Side-chain replacements in an antibody Fv against UPF0125 protein RVIR1_01790

This site on UPF0125 protein RVIR1_01790, from Pseudomonadota, posed a mixed chemical problem. A binder had to cover exposed nonpolar side chains at the N-terminus and in nearby loops without leaving the polar groups among them short of hydrogen-bond partners. All complexes described here were computer models, and the outcomes were predicted from them, not measured.

Target sequence: MFIQIEVAFASDKNQLIIPLSVSAACCIEEAIQHSGILSHFPEIDLTKNKVGIFGKLRPLNTLVQAGDRVEIYRALSIDPKKTRINRAKKQKALL

Starting Fv: VH: EVQLVQSGAEVKKPGASVKVSCKASGYTFTKHPIHWVRQAPGQGLEWIGGIIPIKSRAFYRRKFQGRVTMTADTSTSTVYMELSSLRSEDTAVYYCAREAFPYGFYFDYWGQGTLVTVSS VL: DVQVTQSPSSLSASVGDRVTITCRSSQSVTDSYGKNFLSWYLHKPGKAPQLLIYEASNRASGVPDRFSGSGSGTDFTLTISSLQPEDFATYYCQQDTPKTSTFGQGTKVEIK

A model of the two together, with the target as the first chain:
Amino acid sequence: MFIQIEVAFASDKNQLIIPLSVSAACCIEEAIQHSGILSHFPEIDLTKNKVGIFGKLRPLNTLVQAGDRVEIYRALSIDPKKTRINRAKKQKALL
Amino acid sequence: EVQLVQSGAEVKKPGASVKVSCKASGYTFTKHPIHWVRQAPGQGLEWIGGIIPIKSRAFYRRKFQGRVTMTADTSTSTVYMELSSLRSEDTAVYYCAREAFPYGFYFDYWGQGTLVTVSS
Amino acid sequence: DVQVTQSPSSLSASVGDRVTITCRSSQSVTDSYGKNFLSWYLHKPGKAPQLLIYEASNRASGVPDRFSGSGSGTDFTLTISSLQPEDFATYYCQQDTPKTSTFGQGTKVEIK
């Protein structure tokens, strides 16, 4: 017994949507690992990239359902200098 | 070692019900759906349905819809199949089988079988 | 429902013979990435069925290399290159869809 789903990621320059068939017992993390999408985008790190289904954030252990699109969202590029600058700008605006 | 151990043979009269158990061990019970397949005398294998324990969801072949109920007890790692309104044509060996994970459509491990005999 | 037909229904063979069994599905069982939802099983009276081949061509763990599977789409073949005494059994193909699982009617391989 299997279900048909999609796994999707969009980087700055490329987008990929991978259709696949998985066990009906699969969770998001297992679907991502078996899709092959991590080989296409080595920058994906599931400890940093948030994931979801149809635009709603979900834990990695969320069970997938037939017809779901599992979405991997871009990680925030956090530069310590940029973060400090943004915080300073916010404080200045409040004054 | 993966094992599926089924309950013993049953003799039933027409119109009765039978409940067969399948106790799983040696793997993560909730990650593998369990299916039921039967073989009547002189016949081939016939898929009855399956259950996804982590979702508590069962799917049945249309021919059995309304007569079969599958349940899972995660605390004992056991699946049950209950078949009601028994007829002589339901005489068969009933197997439970574990669905492979994560690509889930083939049955990698099977129980030993349970003979159910329906006679007057 | 998907229909699955095996050929032949039975055959007689001797130890050492090459045996070929075919399985035909009424619908393609190959997905968009080339994954084949077809498997082969061996079944002896009084024993549980045993998985031989999954995804049309992959041998299950512990299955001897005299067993091989091939095919795609609607037509699939199980080959036993040199039949052994323990291979006299009934063989089943299984085709799967998202909603159902269907076995072929079986092929009985008997000693000649």
């Amino acid at each position: 017994m299997f279900i048909q789903i999609e796994v999707a990621f969009a980087s700055d320059k490329n987008q990929l949507i991978i259709p696949l068939s998985v066990s009906a017992a699969c969770c998001i993390e297992e679907a991502i690992q078996h899709s092959g999408i991590l080989s296409h985008f080595p920058e994906i790190d599931l400890t940093k990239n948030k994931v979801g289904i149809f635009g709603k954030l979900r834990p990695l252990n969320t069970l997938v359902q037939a017809g779901d699109r599992v979405e991997i969202y871009r990680a925030l590029s956090i530069d310590p200098k940029k973060t400090r600058i943004n915080r300073a700008k916010k404080q200045k605006a409040l004054l | 070692e993966v094992q599926l151990v089924q309950s013993g043979a049953e003799v039933k009269k027409p119109g009765a019900s039978v409940k067969v158990s399948c106790k799983a061990s040696g793997y993560t019970f909730t990650k593998h759906p369990i299916h039921w397949v039967r073989q009547a005398p002189g016949q081939g294998l016939e898929w009855i349905g399956g259950i996804i324990p982590i979702k508590s969801r069962a799917f049945y072949r249309r021919k059995f819809q309304g007569r079969v109920t599958m349940t899972a007890d995660t605390s004992t790692s056991t699946v049950y199949m209950e078949l009601s309104s028994l007829r002589s044509e339901d005489t068969a060996v009933y197997y439970c089988a574990r669905e492979a994970f994560p690509y889930g459509f083939y049955f990698d491990y099977w129980g030993q079988g349970t003979l159910v005999t329906v006679s007057s | 429902d998907v229909q699955v037909t095996q050929s032949p229904s039975s055959l007689s063979a001797s130890v050492g013979d090459r045996v070929t069994i075919t399985c035909r599905s009424s619908q393609s069982v190959t997905d968009s990435y080339g994954k084949n939802f077809l498997s082969w099983y061996l079944h002896k009276p009084g024993k549980a069925p045993q998985l031989l081949i999954y995804e049309a061509s992959n041998r299950a763990s512990g299955v001897p290399d005299r067993f091989s599977g091939s095919g795609s789409g609607t037509d699939f073949t199980l080959t036993i290159s040199s039949l052994q005494p323990e291979d006299f059994a009934t063989y089943y193909c299984q085709q799967d869809t998202p909603k159902t699982s269907t076995f072929g009617q079986g092929t009985k391989v008997e000693i000649k």

Numbering runs sequentially along each chain. Binder residues are marked heavy or light, and unmarked residues belong to the target. The starting Fv, which served as the first running best, surrounded M1 and F2, lay across S23 to C26, and reached E30, H34 and L63.

1. Heavy H35W/E99M/G104I ranked far lower than the start. Heavy H35 had rested against M1, heavy E99 had hydrogen-bonded to its backbone, and heavy G104 had made backbone hydrogen bonds with M1 and F2. The mutant could not be placed reliably, so crowding of the N-terminus and loss of a polar partner were only plausible explanations.

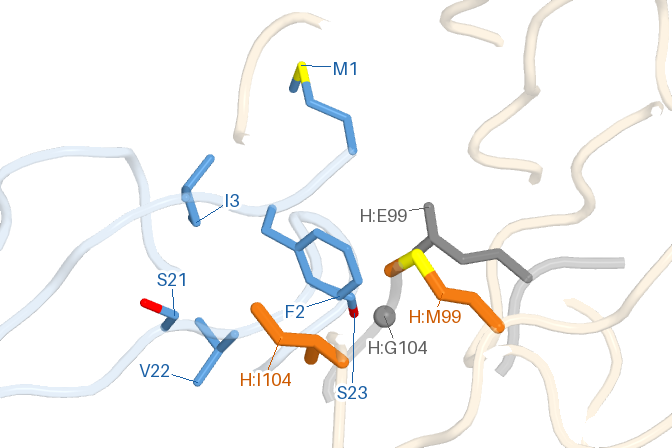
Heavy G104I/E99M near target M1, F2 and S21 to S23, with old side chains gray, new ones orange and target residues blue. Each close-up shows one of several predicted models, with close polar atoms joined by dashes; only those that persist from model to model count as bonds in the text.

2. With heavy F101Y and light S32G/F37Y, predicted affinity fell. Both rings kept their neighbours, and the new hydroxyls formed hydrogen bonds, heavy Y101 to E30 and light Y37 to S21. Light position 32 made no lasting contact either way. The contacts did not explain the decline, though desolvating hydroxyls or loosening a loop with glycine can carry a cost.

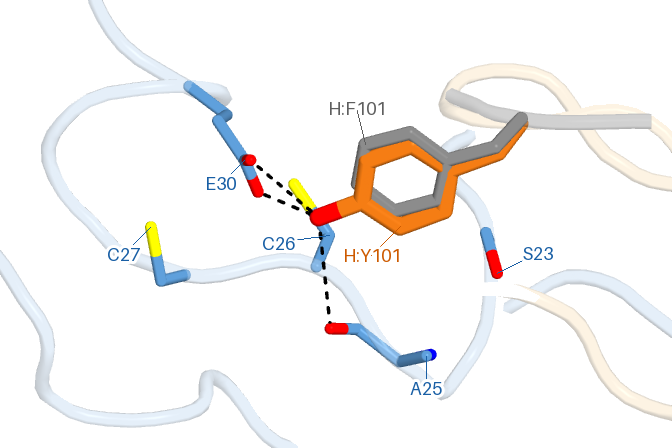
Heavy F101Y beside target S23, A25, C26 and E30.

3. Heavy F59L/P102L with light F37M was predicted to bind more weakly. Heavy L59 still met M1, but heavy L102 lay against E30 and H34 without proline's backbone hydrogen bond to S23. Heavy F101 left S23, A25 and C26, and light M37 kept F2 but lost S21. New bonds from light D31 and light K35 to S21 apparently did not compensate.

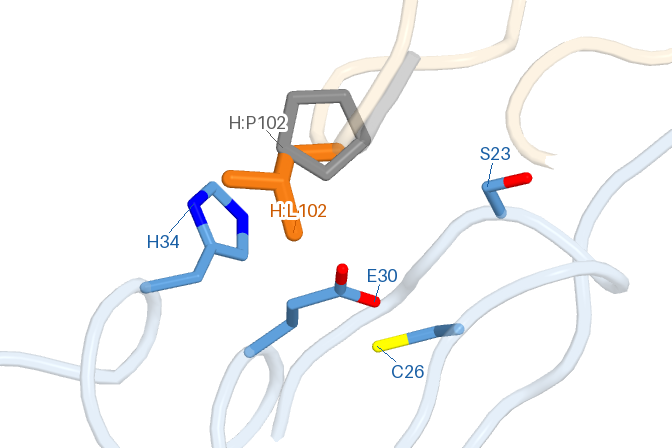
Heavy P102L with target S23, C26, E30 and H34.

4. Light T30R/S32K/T100S left the ranking essentially unchanged, and the start remained the running best. Neither new cation engaged the target, nor had the residues they replaced. Light S100 grazed M1 and light D31 gained a hydrogen bond to S21, with no evident benefit.

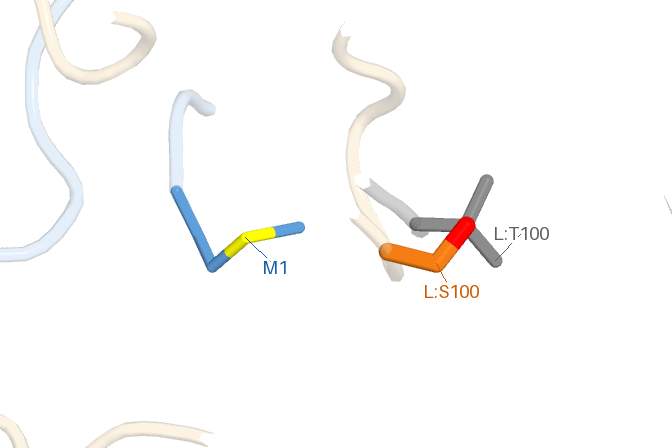
Light T100S next to target M1.

5. The mutant carrying heavy K31R/I52S and light D96E ranked much lower. Originally, heavy K31 formed a salt bridge with E30, heavy I52 covered A24 and A25, and light D96 adjoined F2. No dependable complex emerged. Removing nonpolar cover from the alanines may have hurt, but the replacements could not be judged separately.

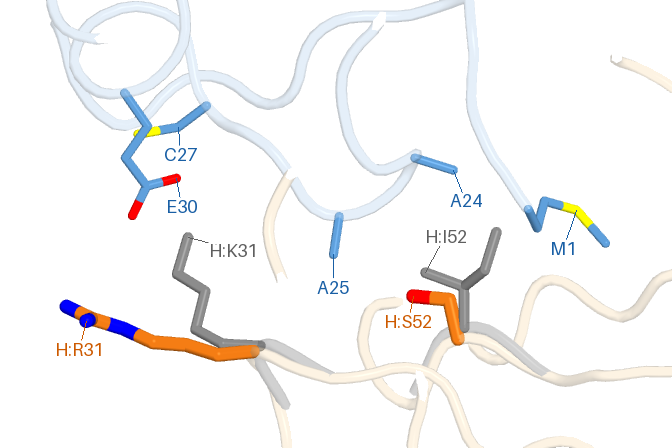
Heavy K31R/I52S, laid onto the earlier design's pose, near target M1, A24, A25 and E30.

6. Heavy P33V with light D96L/T100S strengthened the modelled interaction and became the running best. Light L96 kept the contact with F2, plausibly suiting that ring better than a short carboxylate. Heavy V33 brushed M1 and S23 where proline had brushed S23 and A25, and light S100 just reached M1. Heavy Y103 gained a hydrogen bond to the H34 backbone and heavy F105 met S21, while heavy G104 lost its backbone bonds. No single replacement could be credited.

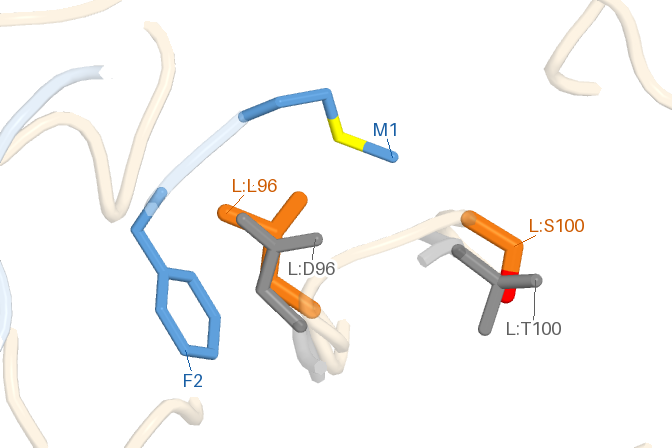
Light D96L/T100S beside target M1 and F2.

7. Heavy P102L with light K35N/F37M ranked far below the new running best. Heavy P102 had engaged S23 and H34, light F37 had covered F2 and S21, and light K35 had lacked a steady partner. The mutant's binding geometry was uncertain. Two replacements were shared with mutant 3, suggesting that at least one was poorly tolerated.

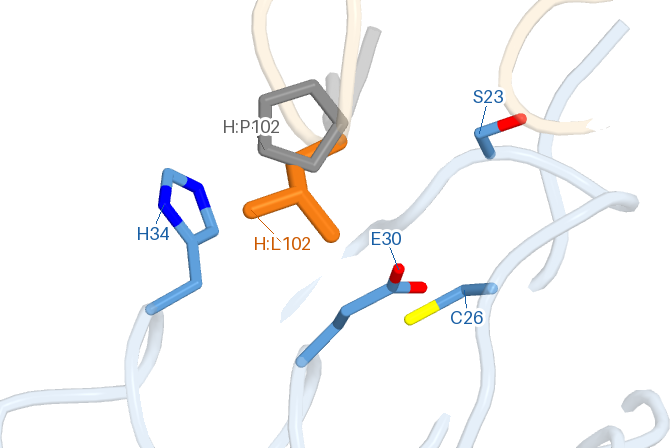
Heavy P102L among target S23, C26, E30 and H34.

8. Predicted affinity dropped with heavy V33I/K55Q and light S100N. Heavy I33 made fuller contact, with M1 and A24, whereas light N100 no longer reached M1. Heavy Q55 stayed against L63 but lacked lysine's hydrogen bonds to the A24 and V64 backbones, perhaps because a shorter, neutral donor served those carbonyls less well. Heavy I54 also lost A25, and light F37 lost S21.

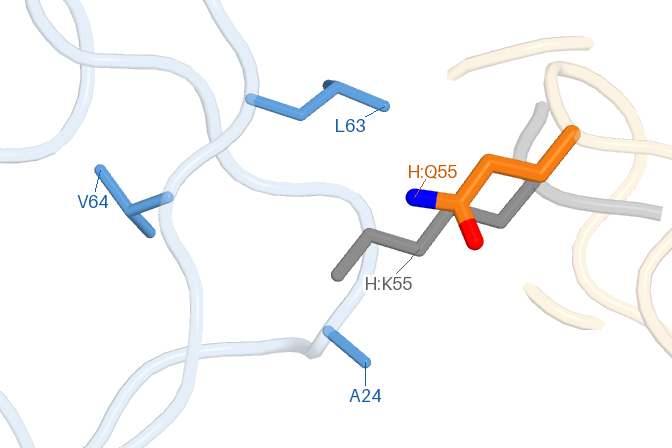
Heavy K55Q with target A24, L63 and V64.

9. Heavy K55F/G104M with light D31N ranked far lower, and modelling gave no trustworthy arrangement. Phenylalanine could not have donated the hydrogen bonds of heavy K55, and methionine added bulk where heavy G104 had skimmed M1, F2 and S23. Either might have been responsible. Light D31 had only grazed S21.

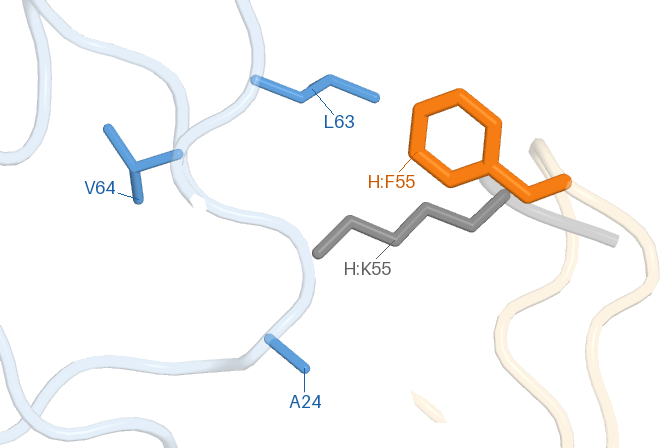
Heavy K55F, laid onto the earlier design's pose, beside target A24, L63 and V64.

10. Heavy Y103K with light T30Y/L96E was predicted to bind more tightly and was carried forward. Light E96 retained F2, added M1 and hydrogen-bonded to the M1 backbone. Glutamate's length may have let it lie along the nonpolar side chains while reaching the polar terminus, although it had not rescued mutant 5. Heavy K103 gave up tyrosine's contacts with H34, and light Y30 stayed clear of the target. Heavy F101 exchanged A25 for V22 and H34, and heavy V33 closed on M1, so the gain could have had several sources.

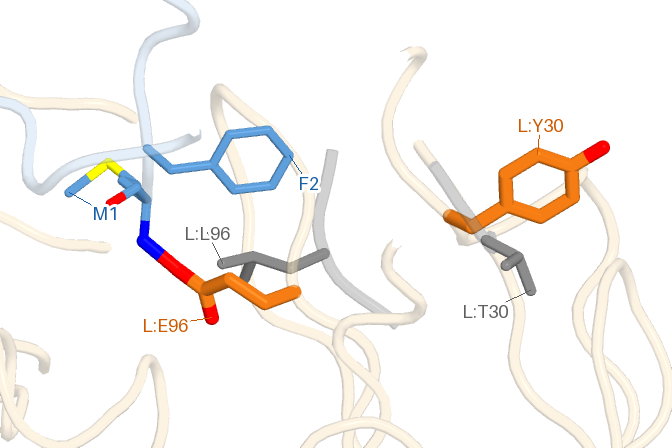
Light L96E/T30Y shown with target M1 and F2.

11. Heavy F59V alone raised predicted affinity and gave the next running best. Valine touched M1 as phenylalanine had, and heavy I52 now reached M1 too. The smaller side chain probably let the methionine settle more closely among its neighbours.

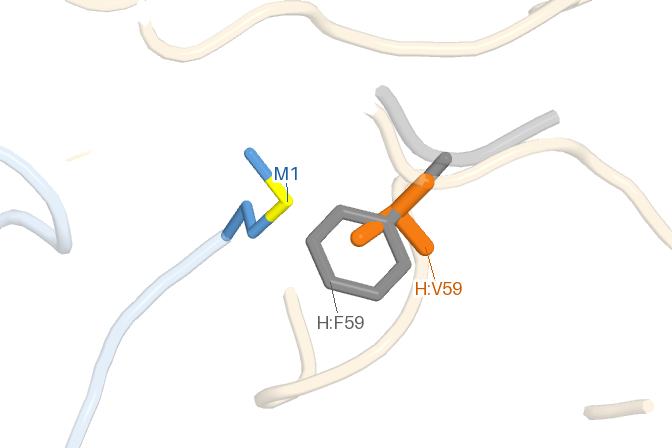
Heavy F59V against target M1.

12. The modelled interaction became much weaker with heavy H35W/P102E and light F37D. Heavy W35 made more contact with M1 than histidine had, and heavy E102, like proline, only skirted H34. Light D37 scarcely reached F2, where the ring had covered both F2 and S21, and light D31 lost those same partners. Putting a charge in place of aromatic surface was a likely contributor.

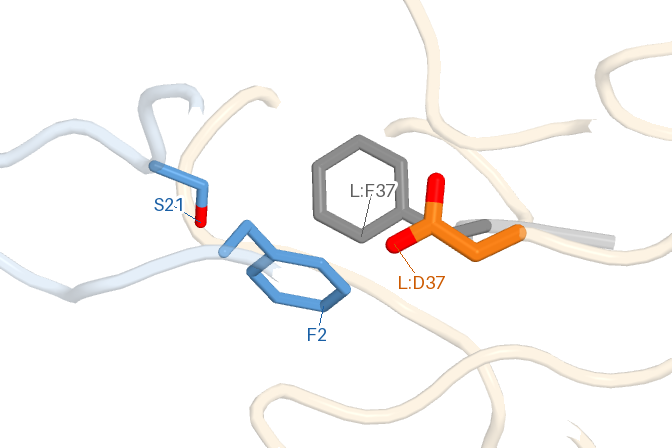
Light F37D near target F2 and S21.

13. Heavy I52S/F101G with light F37Y ranked lower. Heavy S52 kept A25 but lost M1 and A24. Heavy G101 merely brushed S23, where the ring had spanned V22, S23, C26 and H34, while light Y37 preserved the old contacts. Lost nonpolar surface seemed the main cost, perhaps softened by heavy V33 shifting onto A24 and A25 and heavy R57 bonding to the V64 backbone.

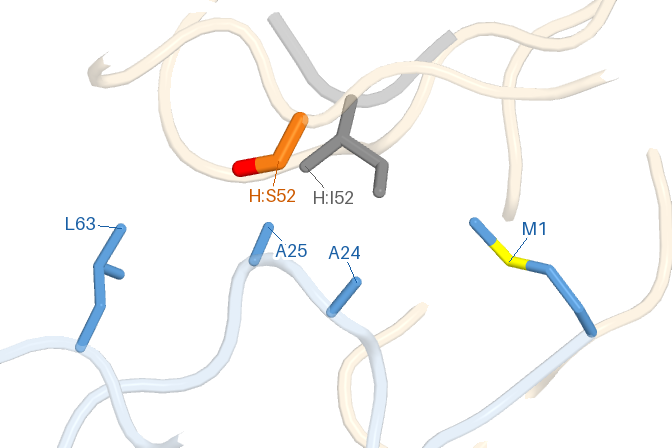
Heavy I52S with target M1, A24, A25 and L63.

14. For heavy G50S/I54F/F105V, predicted affinity fell sharply. Heavy position 50 remained marginal to M1. Heavy F54 kept L63 but lost A25, and neighbouring heavy K55 lost its backbone hydrogen bonds. Heavy V105 retained F2 but no longer spanned S21 to S23. Excess bulk at one patch and too little at another could both have mattered.

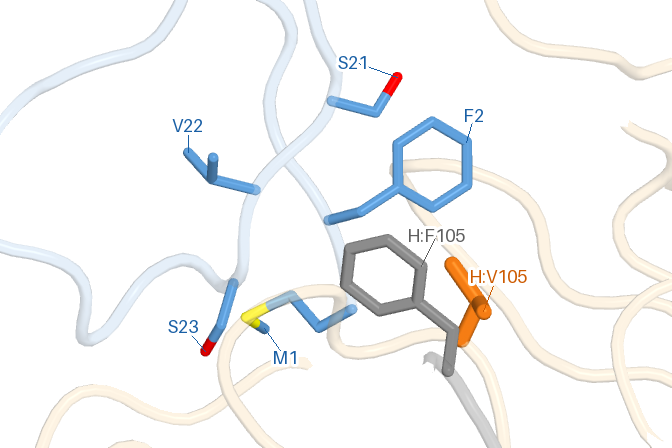
Heavy F105V beside target M1, F2 and S21 to S23.

15. Light D31N ranked level with the running best and was not kept. Aspartate had touched F2 and hydrogen-bonded to S21, whereas asparagine only grazed Q4. Those contacts therefore appeared dispensable, which also pointed to the heavy-chain replacements as the likelier trouble in mutant 9.

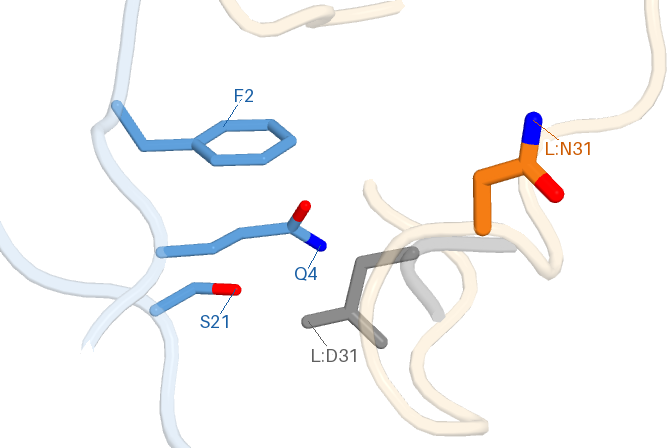
Light D31N among target F2, Q4 and S21.

16. Heavy K55S/F101A with light T97V was predicted to bind far more weakly. Heavy S55 lost A24, L63 and V64, and heavy A101 kept only a faint touch on S23. Light position 97 was peripheral before and after. Heavy P102 regained its backbone bond to S23, but this apparently could not offset shortening two well-engaged side chains.

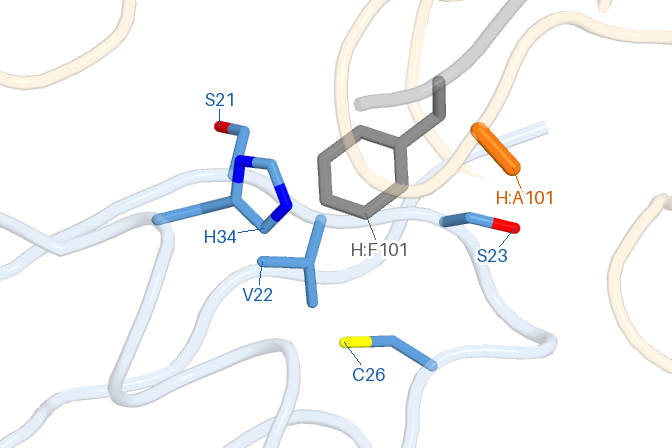
Heavy F101A with target S21 to S23, C26 and H34.

Mutant 11 was the best design overall and ranked far higher than the start, with a confidently modelled interface. Relative to the start, it carried heavy P33V/F59V/Y103K and light T30Y/D96E/T100S.

Final Fv: VH: EVQLVQSGAEVKKPGASVKVSCKASGYTFTKHVIHWVRQAPGQGLEWIGGIIPIKSRAVYRRKFQGRVTMTADTSTSTVYMELSSLRSEDTAVYYCAREAFPKGFYFDYWGQGTLVTVSS VL: DVQVTQSPSSLSASVGDRVTITCRSSQSVYDSYGKNFLSWYLHKPGKAPQLLIYEASNRASGVPDRFSGSGSGTDFTLTISSLQPEDFATYYCQQETPKSSTFGQGTKVEIK

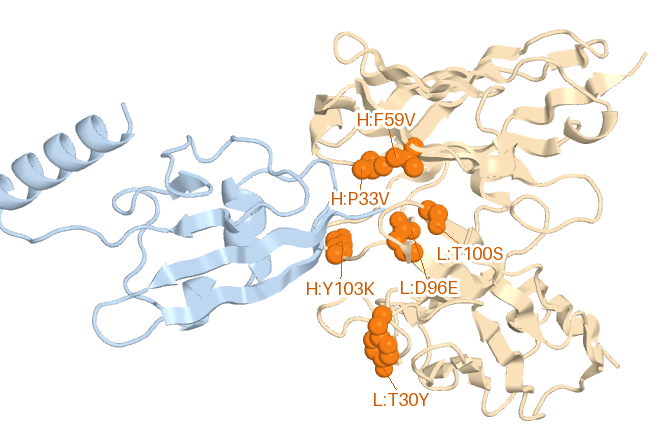
The whole final complex, with the target pale blue, the binder pale orange and side chains that differ from the start as orange spheres.

The predictions favored enclosing the target's N-terminus with both nonpolar and acidic groups. Aliphatic heavy V33, I52 and V59 surrounded M1, while heavy E99 and light E96 hydrogen-bonded to its backbone. Only the valine at heavy position 59 was shown to help on its own. Aromatic rings at light F37, heavy F105 and heavy F101 together covered F2, S21 to S23, C26 and H34. Heavy I54 bridged A25 and L63, the long cationic donor of heavy K55 reached the A24 and V64 backbones, and heavy K31 paired with E30.

The predictions disfavored mutants that shrank those rings or heavy I52, replaced heavy K55 or heavy P102, or added bulk at heavy H35 or heavy G104, although all of this evidence came from combined replacements. Extra hydroxyl hydrogen bonds and cations outside the contact surface brought no evident gain. The preferred binder fitted the nonpolar patches closely and supplied polar partners long enough to reach the target's exposed backbone.